Nanobody design against an Actinomycetes ChrR-like cupin domain

The target is a ChrR-like cupin domain-containing protein from Actinomycetes, possibly just one domain of it: MTDENSDVWVVQVDEVEAVEVAPGIRRRRLSTTEWASGWLYDFAPGAEWPEVDVHEGEERYYVVSGEFVDRGRRLGPGSYVVFAPGSRHQPRTDTGARMLGISILNR

The starting nanobody, numbered sequentially along its chain, is: QVQLVESGGGLVQAGGSLRLSCAASGITFRIYIMAWYRQDPGKQRALVARIYDDGDTDYDDSVKGRFTISRDNAKNTVHLQMNSLKPEDTAVYYCNAESLMGKRQYWGQGTQVTVSS

A model of the two together, with the target as the first chain:
Amino acid sequence: MTDENSDVWVVQVDEVEAVEVAPGIRRRRLSTTEWASGWLYDFAPGAEWPEVDVHEGEERYYVVSGEFVDRGRRLGPGSYVVFAPGSRHQPRTDTGARMLGISILNR
Amino acid sequence: QVQLVESGGGLVQAGGSLRLSCAASGITFRIYIMAWYRQDPGKQRALVARIYDDGDTDYDDSVKGRFTISRDNAKNTVHLQMNSLKPEDTAVYYCNAESLMGKRQYWGQGTQVTVSS
Repeated sequence: MTDENSDVWVVQVDEVEAVEVAPGIRRRRLSTTEWASGWLYDFAPGAEWPEVDVHEGEERYYVVSGEFVDRGRRLGPGSYVVFAPGSRHQPRTDTGARMLGISILNR
Repeated sequence: QVQLVESGGGLVQAGGSLRLSCAASGITFRIYIMAWYRQDPGKQRALVARIYDDGDTDYDDSVKGRFTISRDNAKNTVHLQMNSLKPEDTAVYYCNAESLMGKRQYWGQGTQVTVSS
């Protein structure tokens, strides 16, 4: 693991326990620093975030697999999405999908 | 429309107990991290206790062992059991909800806790 003064932290995603946070939606907390929180979501086919989500700070995500429908767009693998503070969305997927993301903290 | 309504504050003698409650509406409660903050005059709000969606908890060192945060997802409520109260615990206590994905924070109006010597 890291020592007390480490400035580098490595996470093997497959070793992180996924937690179901909503029906059909599993979350992995990958990292949290004072500057940012990194995470991964798996949405099962037909899953939708259960309410409109509002971003406190900047959020970015990358579509690893499958397709999200978000803000009126169909976002397939390789899509890189940036949300400004105050933005709203409610992501869903018809087919199942995975996103890897970061929330910018205190900015 | 999001509302967080605190109750249970008041005046109590040192050594006594209070139980704060916060009822939430307008959110999907289970995807929120819930917390209690306190505010002293002229200072920023400070975390007292936090309870995550999975039941994990964090406490400020000054209250550890005396305060217990808990949540009831069926009733959309979070509680702070405050035991062995000290005059320095006197403050306005605020309920806070932070969304798990977007990190948006919502605040209650606050409830006064006053601990007399």

Every structure and outcome described here is a computer prediction, with nothing measured.

Round 1 swaps L100T in the binder's CDR3, and predicted binding is reduced. L100 rests against target V21 and R27, whereas the shorter, more polar threonine only grazes R27, Y41 and W49. It appears to give up nonpolar contact without finding a replacement. The starting sequence remains the best design so far.

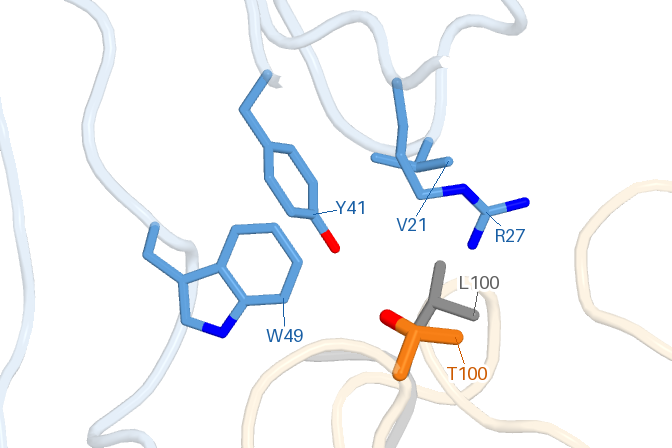
L100T with target V21, R27, Y41 and W49, showing the old side chain in gray, the new one in orange and target residues in blue. In every panel, a dashed line is a polar contact in that particular model; the text goes by what most predictions agree on, which may be fewer bonds.

Round 2 tries S99K in CDR3, and predicted affinity falls sharply. The small serine lies at the edge of contact with target D53 and V54, and the lysine variant cannot be placed on the target with confidence. Although lysine could in principle pair with that aspartate, there may be no room for it.

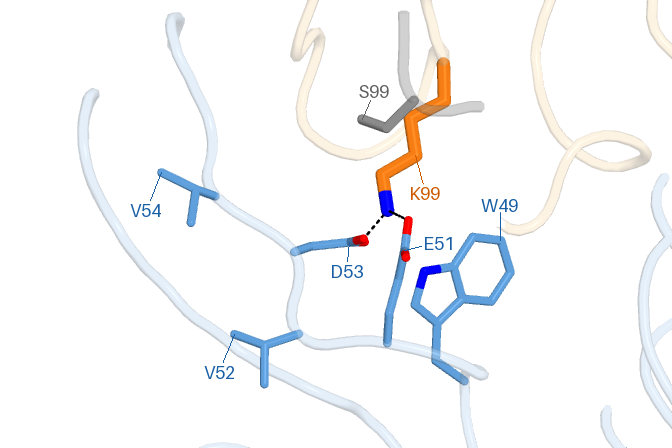
S99K with target W49, E51, V52, D53 and V54.

In round 3, K103G in CDR3 leaves predicted binding essentially unchanged. Binder K103 lies against target S103 but brings its positive charge near target R27. Glycine removes both features and just brushes target E56. Binder S99 gains a hydrogen bond to target D53, and the binder's own D53 settles against target V21 and R27. Gains and losses may cancel, and the swap is not kept.

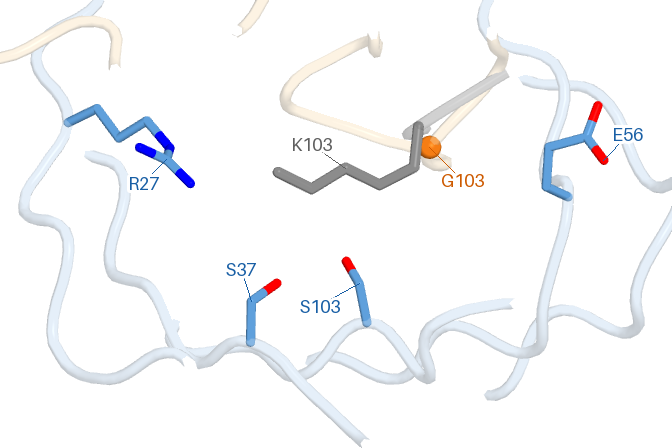
K103G with target R27, S37, E56 and S103.

Round 4 makes Y32D in CDR1, with a strongly negative predicted effect. The tyrosine both leans on target E51 and hydrogen-bonds to it, while the variant has no reliable binding pose. Aspartate probably fails twice here, lacking the ring and placing a negative charge near a glutamate.

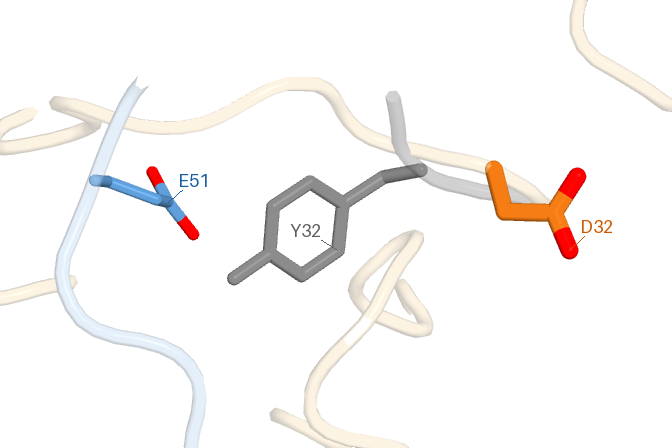
Y32D, laid onto the earlier design's pose, with target E51.

Round 5 tests Y32N at the same position, and predicted affinity falls. Asparagine keeps no consistent contact with the target, so the tyrosine's hold on target E51 is lost, even as binder D53 gains contact with target V21 and R27. The milder loss suggests that the ring's reach matters and that aspartate's charge adds a further penalty.

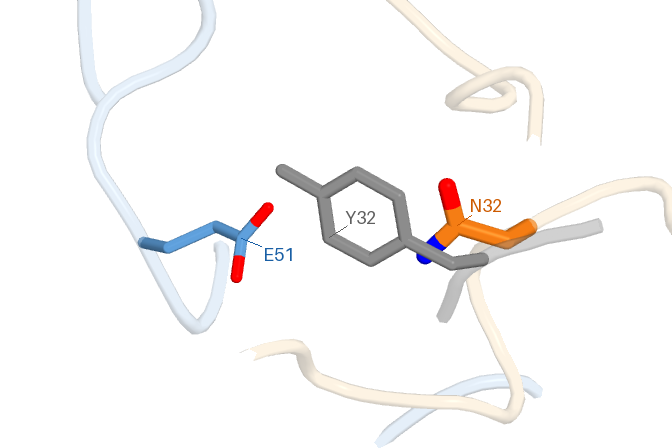
Y32N with target E51.

With Y106I in CDR3, round 6 reduces predicted binding. Neither side chain makes lasting contact with the target, but nearby binder R104 loses its packing on target V54 and its salt bridge to target E56. The tyrosine may act indirectly by supporting the shape of the loop.

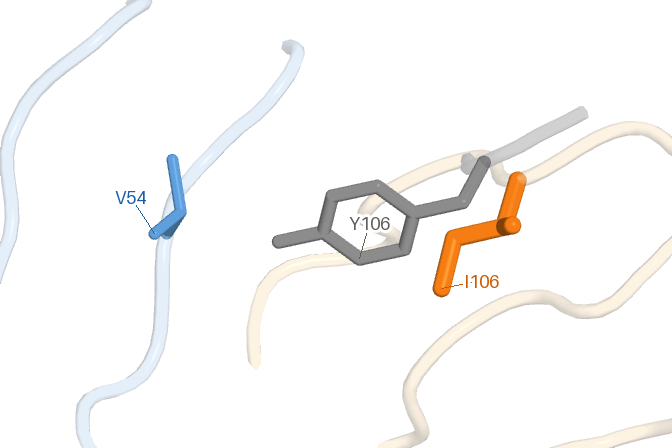
Y106I with target V54.

Round 7 introduces M101L in CDR3, and the predicted effect is negative. Methionine sits among target Y41, W49, D53 and P91. Leucine retains these neighbors and adds target W39 and E59, so lost contacts do not explain the result. A flexible, unbranched chain may simply fit this partly aromatic pocket better.

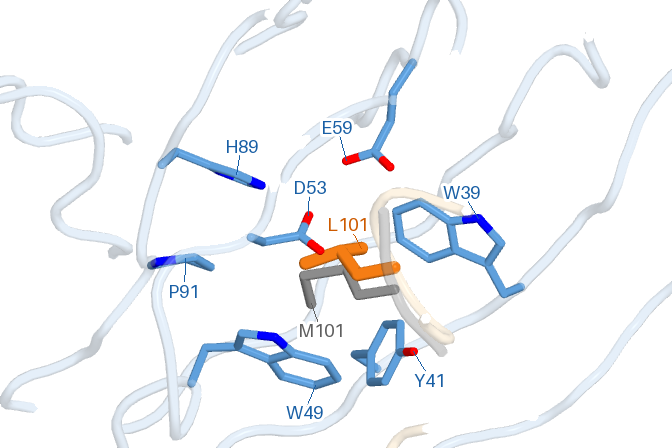
M101L with target W39, Y41, W49, D53, E59, H89 and P91.

Round 8 swaps L100R, and predicted binding is greatly reduced. The leucine's contacts with target V21 and R27 give way to a complex too uncertain to interpret. A long, positive side chain beside target R27 is likely to cause both crowding and repulsion.

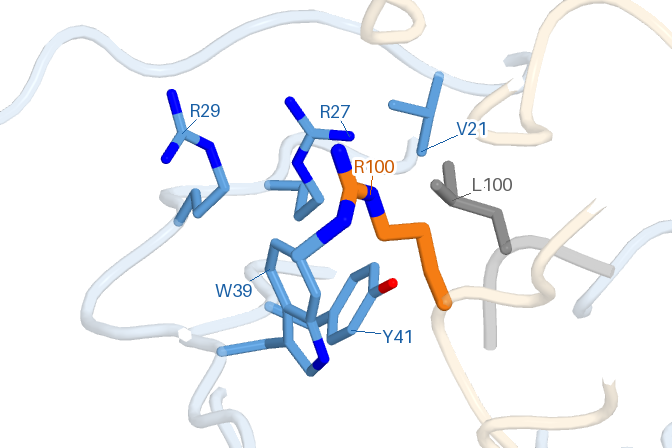
L100R with target V21, R27, R29, W39 and Y41.

In round 9, R30G in CDR1 raises predicted affinity. The arginine only skims target V21, A22 and P23, and glycine keeps a faint contact with V21. Binder D53 now packs against target V21 and R27, while binder R104 loses its salt bridge to target E56 and approaches the like-charged target R88. Removing a bulky, little-used side chain may let the binder seat better, though the same D53 packing appears in rounds 3 and 5 without a net gain. The R30G variant becomes the best design so far.

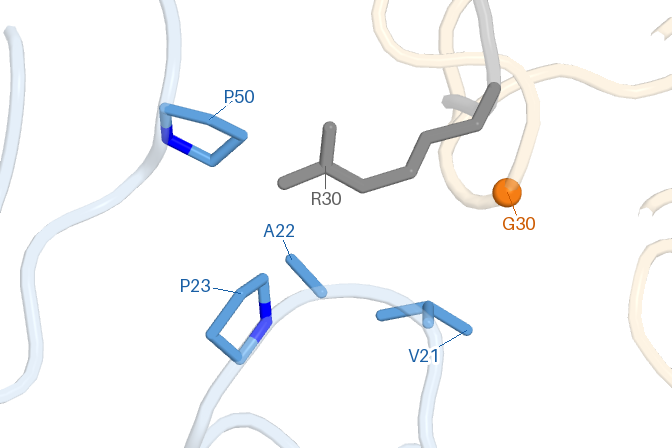
R30G with target V21, A22, P23 and P50.

Round 10 tries Y52F in CDR2, and predicted affinity holds about level. Both rings lie against target R29 and T32, which suggests that the hydroxyl contributes little. Y52 stays.

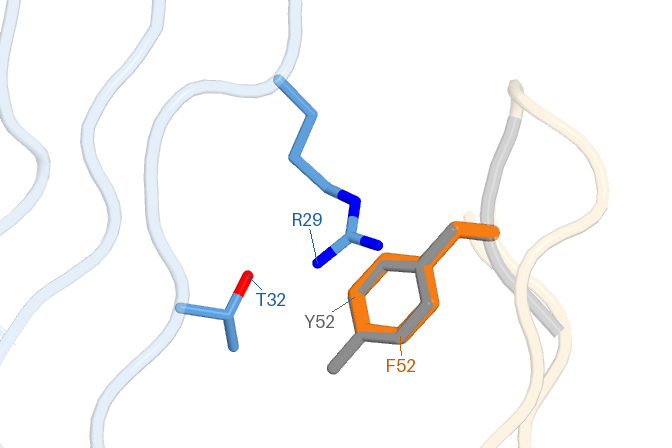
Y52F with target R29 and T32.

Round 11 repeats L100T, now alongside G30, and predicted binding is improved. Threonine gives up the leucine's contact with target V21, but packs on R27 and hydrogen-bonds to target Y41, a bond absent in round 1. R30G is the only difference between the two backgrounds, so it plausibly shifts the binder enough for the hydroxyl to reach a partner. The best design so far now carries R30G and L100T.

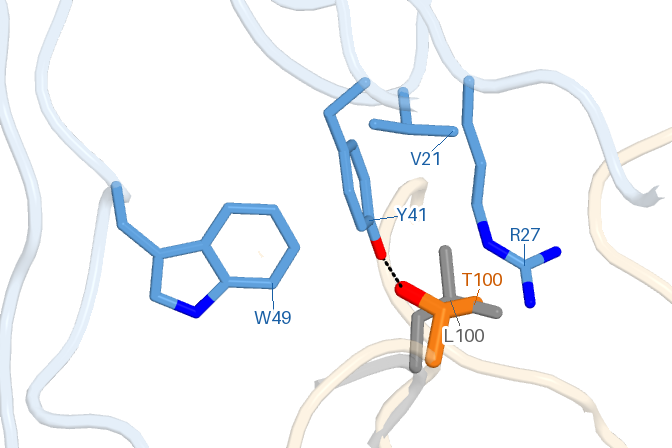
L100T with target V21, R27, Y41 and W49.

Round 12 places D56P in CDR2, and the predicted effect is strongly negative. Binder D56 forms a salt bridge with target R29, and with proline no dependable pose emerges. Proline both removes the charge and restricts the backbone, and either could be responsible.

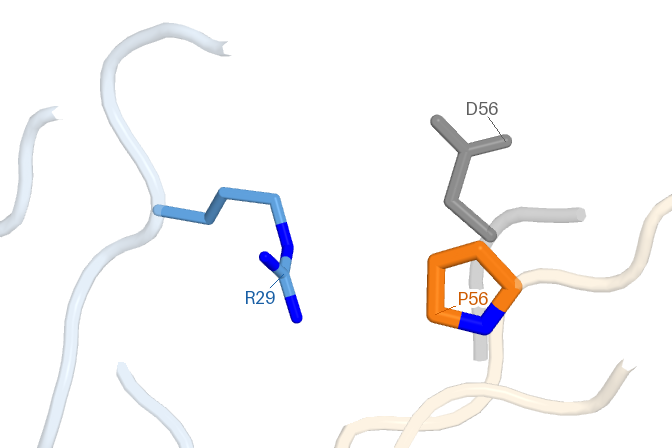
D56P with target R29.

For K103T in round 13, the predicted effect is positive. In this background the lysine hydrogen-bonds to target S37 and lies against target E56, S103 and L105, but is still close to the positive R27. Threonine only lightly touches target V54, E56, G57, S103, I104 and L105, and binder S99 gains a hydrogen bond to target D53. Relief of repulsion may help, although glycine also removes the charge and allows that bond without improving the starting design. Either a small side chain is preferable to none or the background matters. K103T joins the best design so far.

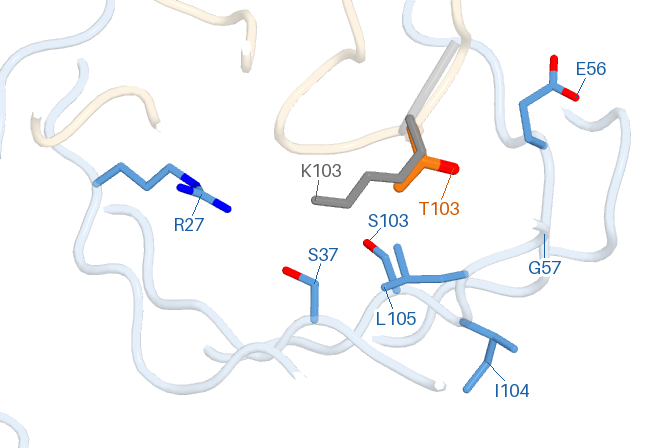
K103T with target R27, S37, E56, G57, S103, I104 and L105.

Round 14 swaps D53F in the binder's CDR2, and predicted affinity falls steeply. The aspartate packs on target V21 and R27 and forms a salt bridge with R27. Phenylalanine spreads across target V19, V21, R27, R29 and W39 but cannot make that bridge. Amid other gains and losses, binder I31 loses contact with target E51, binder T100 with R27 and binder M101 with W39. The ring seems to displace its neighbors, and its broader contact does not make up for the charge pair.

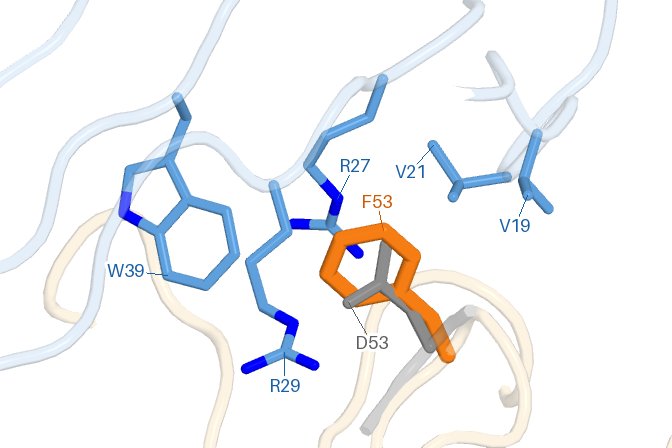
D53F with target V19, V21, R27, R29 and W39.

In round 15, T103L reduces predicted binding. Leucine replaces the threonine's light touches with firmer packing on target S103 and L105, and binder R104 gains contact with target E56. However, the hydrogen bond from binder S99 to target D53 disappears. That bond accompanies glycine and threonine but not lysine or leucine, suggesting that bulk at binder position 103 disturbs how CDR3 sits.

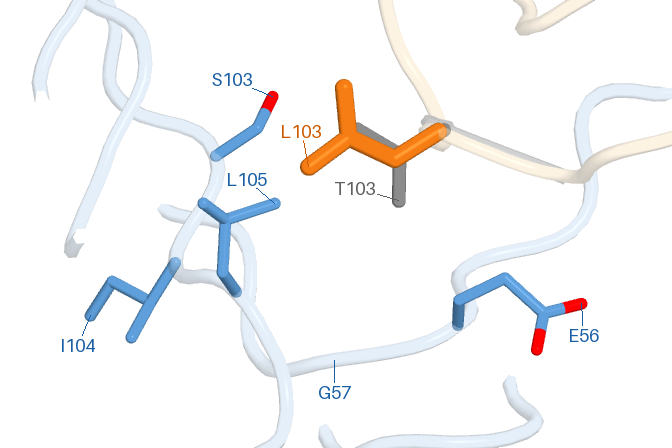
T103L with target E56, G57, S103, I104 and L105.

Round 16 makes R50L in CDR2, and predicted affinity falls. Binder R50 sits near target R107, an apparently unfavorable pairing, and leucine makes no persistent target contact. Yet the swap also costs binder E98 its salt bridge to R107. R50 may help hold that glutamate in position.

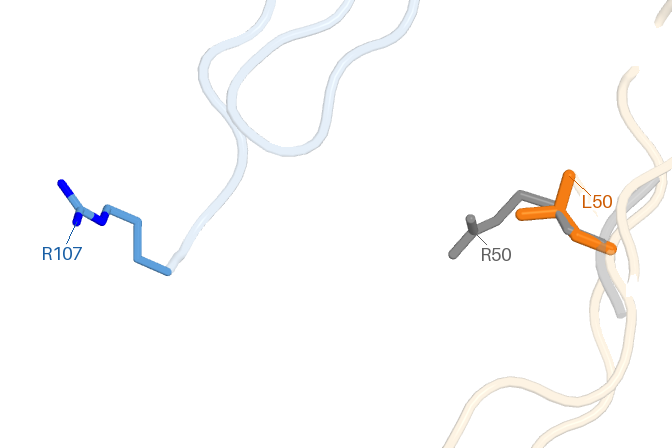
R50L with target R107.

Round 17 tries T28S in CDR1, leaving predicted binding much the same. Both residues rest on target P50 and make a backbone hydrogen bond to target E51, so the methyl group seems dispensable. Binder T103 gains packing on target L105 with no clear benefit, and T28 is retained.

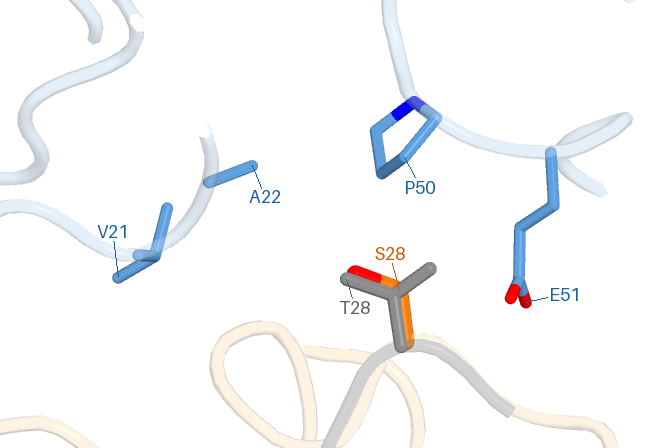
T28S with target V21, A22, P50 and E51.

The best design overall combines R30G, L100T and K103T. Its interface is modelled with confidence, and its predicted binding is greatly improved over the start: QVQLVESGGGLVQAGGSLRLSCAASGITFGIYIMAWYRQDPGKQRALVARIYDDGDTDYDDSVKGRFTISRDNAKNTVHLQMNSLKPEDTAVYYCNAESTMGTRQYWGQGTQVTVSS

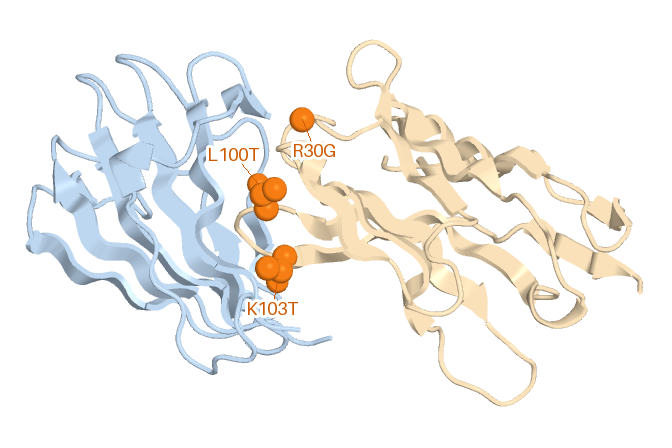
The final complex, with the target in pale blue, the binder in pale orange and side chains that differ from the start as orange spheres.

For this target, the predictions favor acidic residues facing its exposed arginines: binder D53 against R27, binder D54 and D56 against R29, and binder E98 against R107, with binder R50 left in place. An aromatic ring at binder position 52 covers target R29 and T32. At the target loop spanning W49 to E51, they favor tyrosine at binder position 32, accompanied by I31 and either threonine or serine at 28. In CDR3, binder M101 fills the pocket lined by target W39, Y41, W49, D53 and P91, while binder G102 makes backbone hydrogen bonds to target D53 and E56. Small hydroxyl-bearing residues suit binder positions 99, 100 and 103, with T100 favored only once position 30 is glycine.

The predictions argue against long, positive side chains at binder positions 99 and 100, bulk at 53 or 103, short polar or acidic residues at 32, and proline at 56. They also favor keeping methionine over leucine at 101 and retaining Y106, even though it has no steady contact with the target.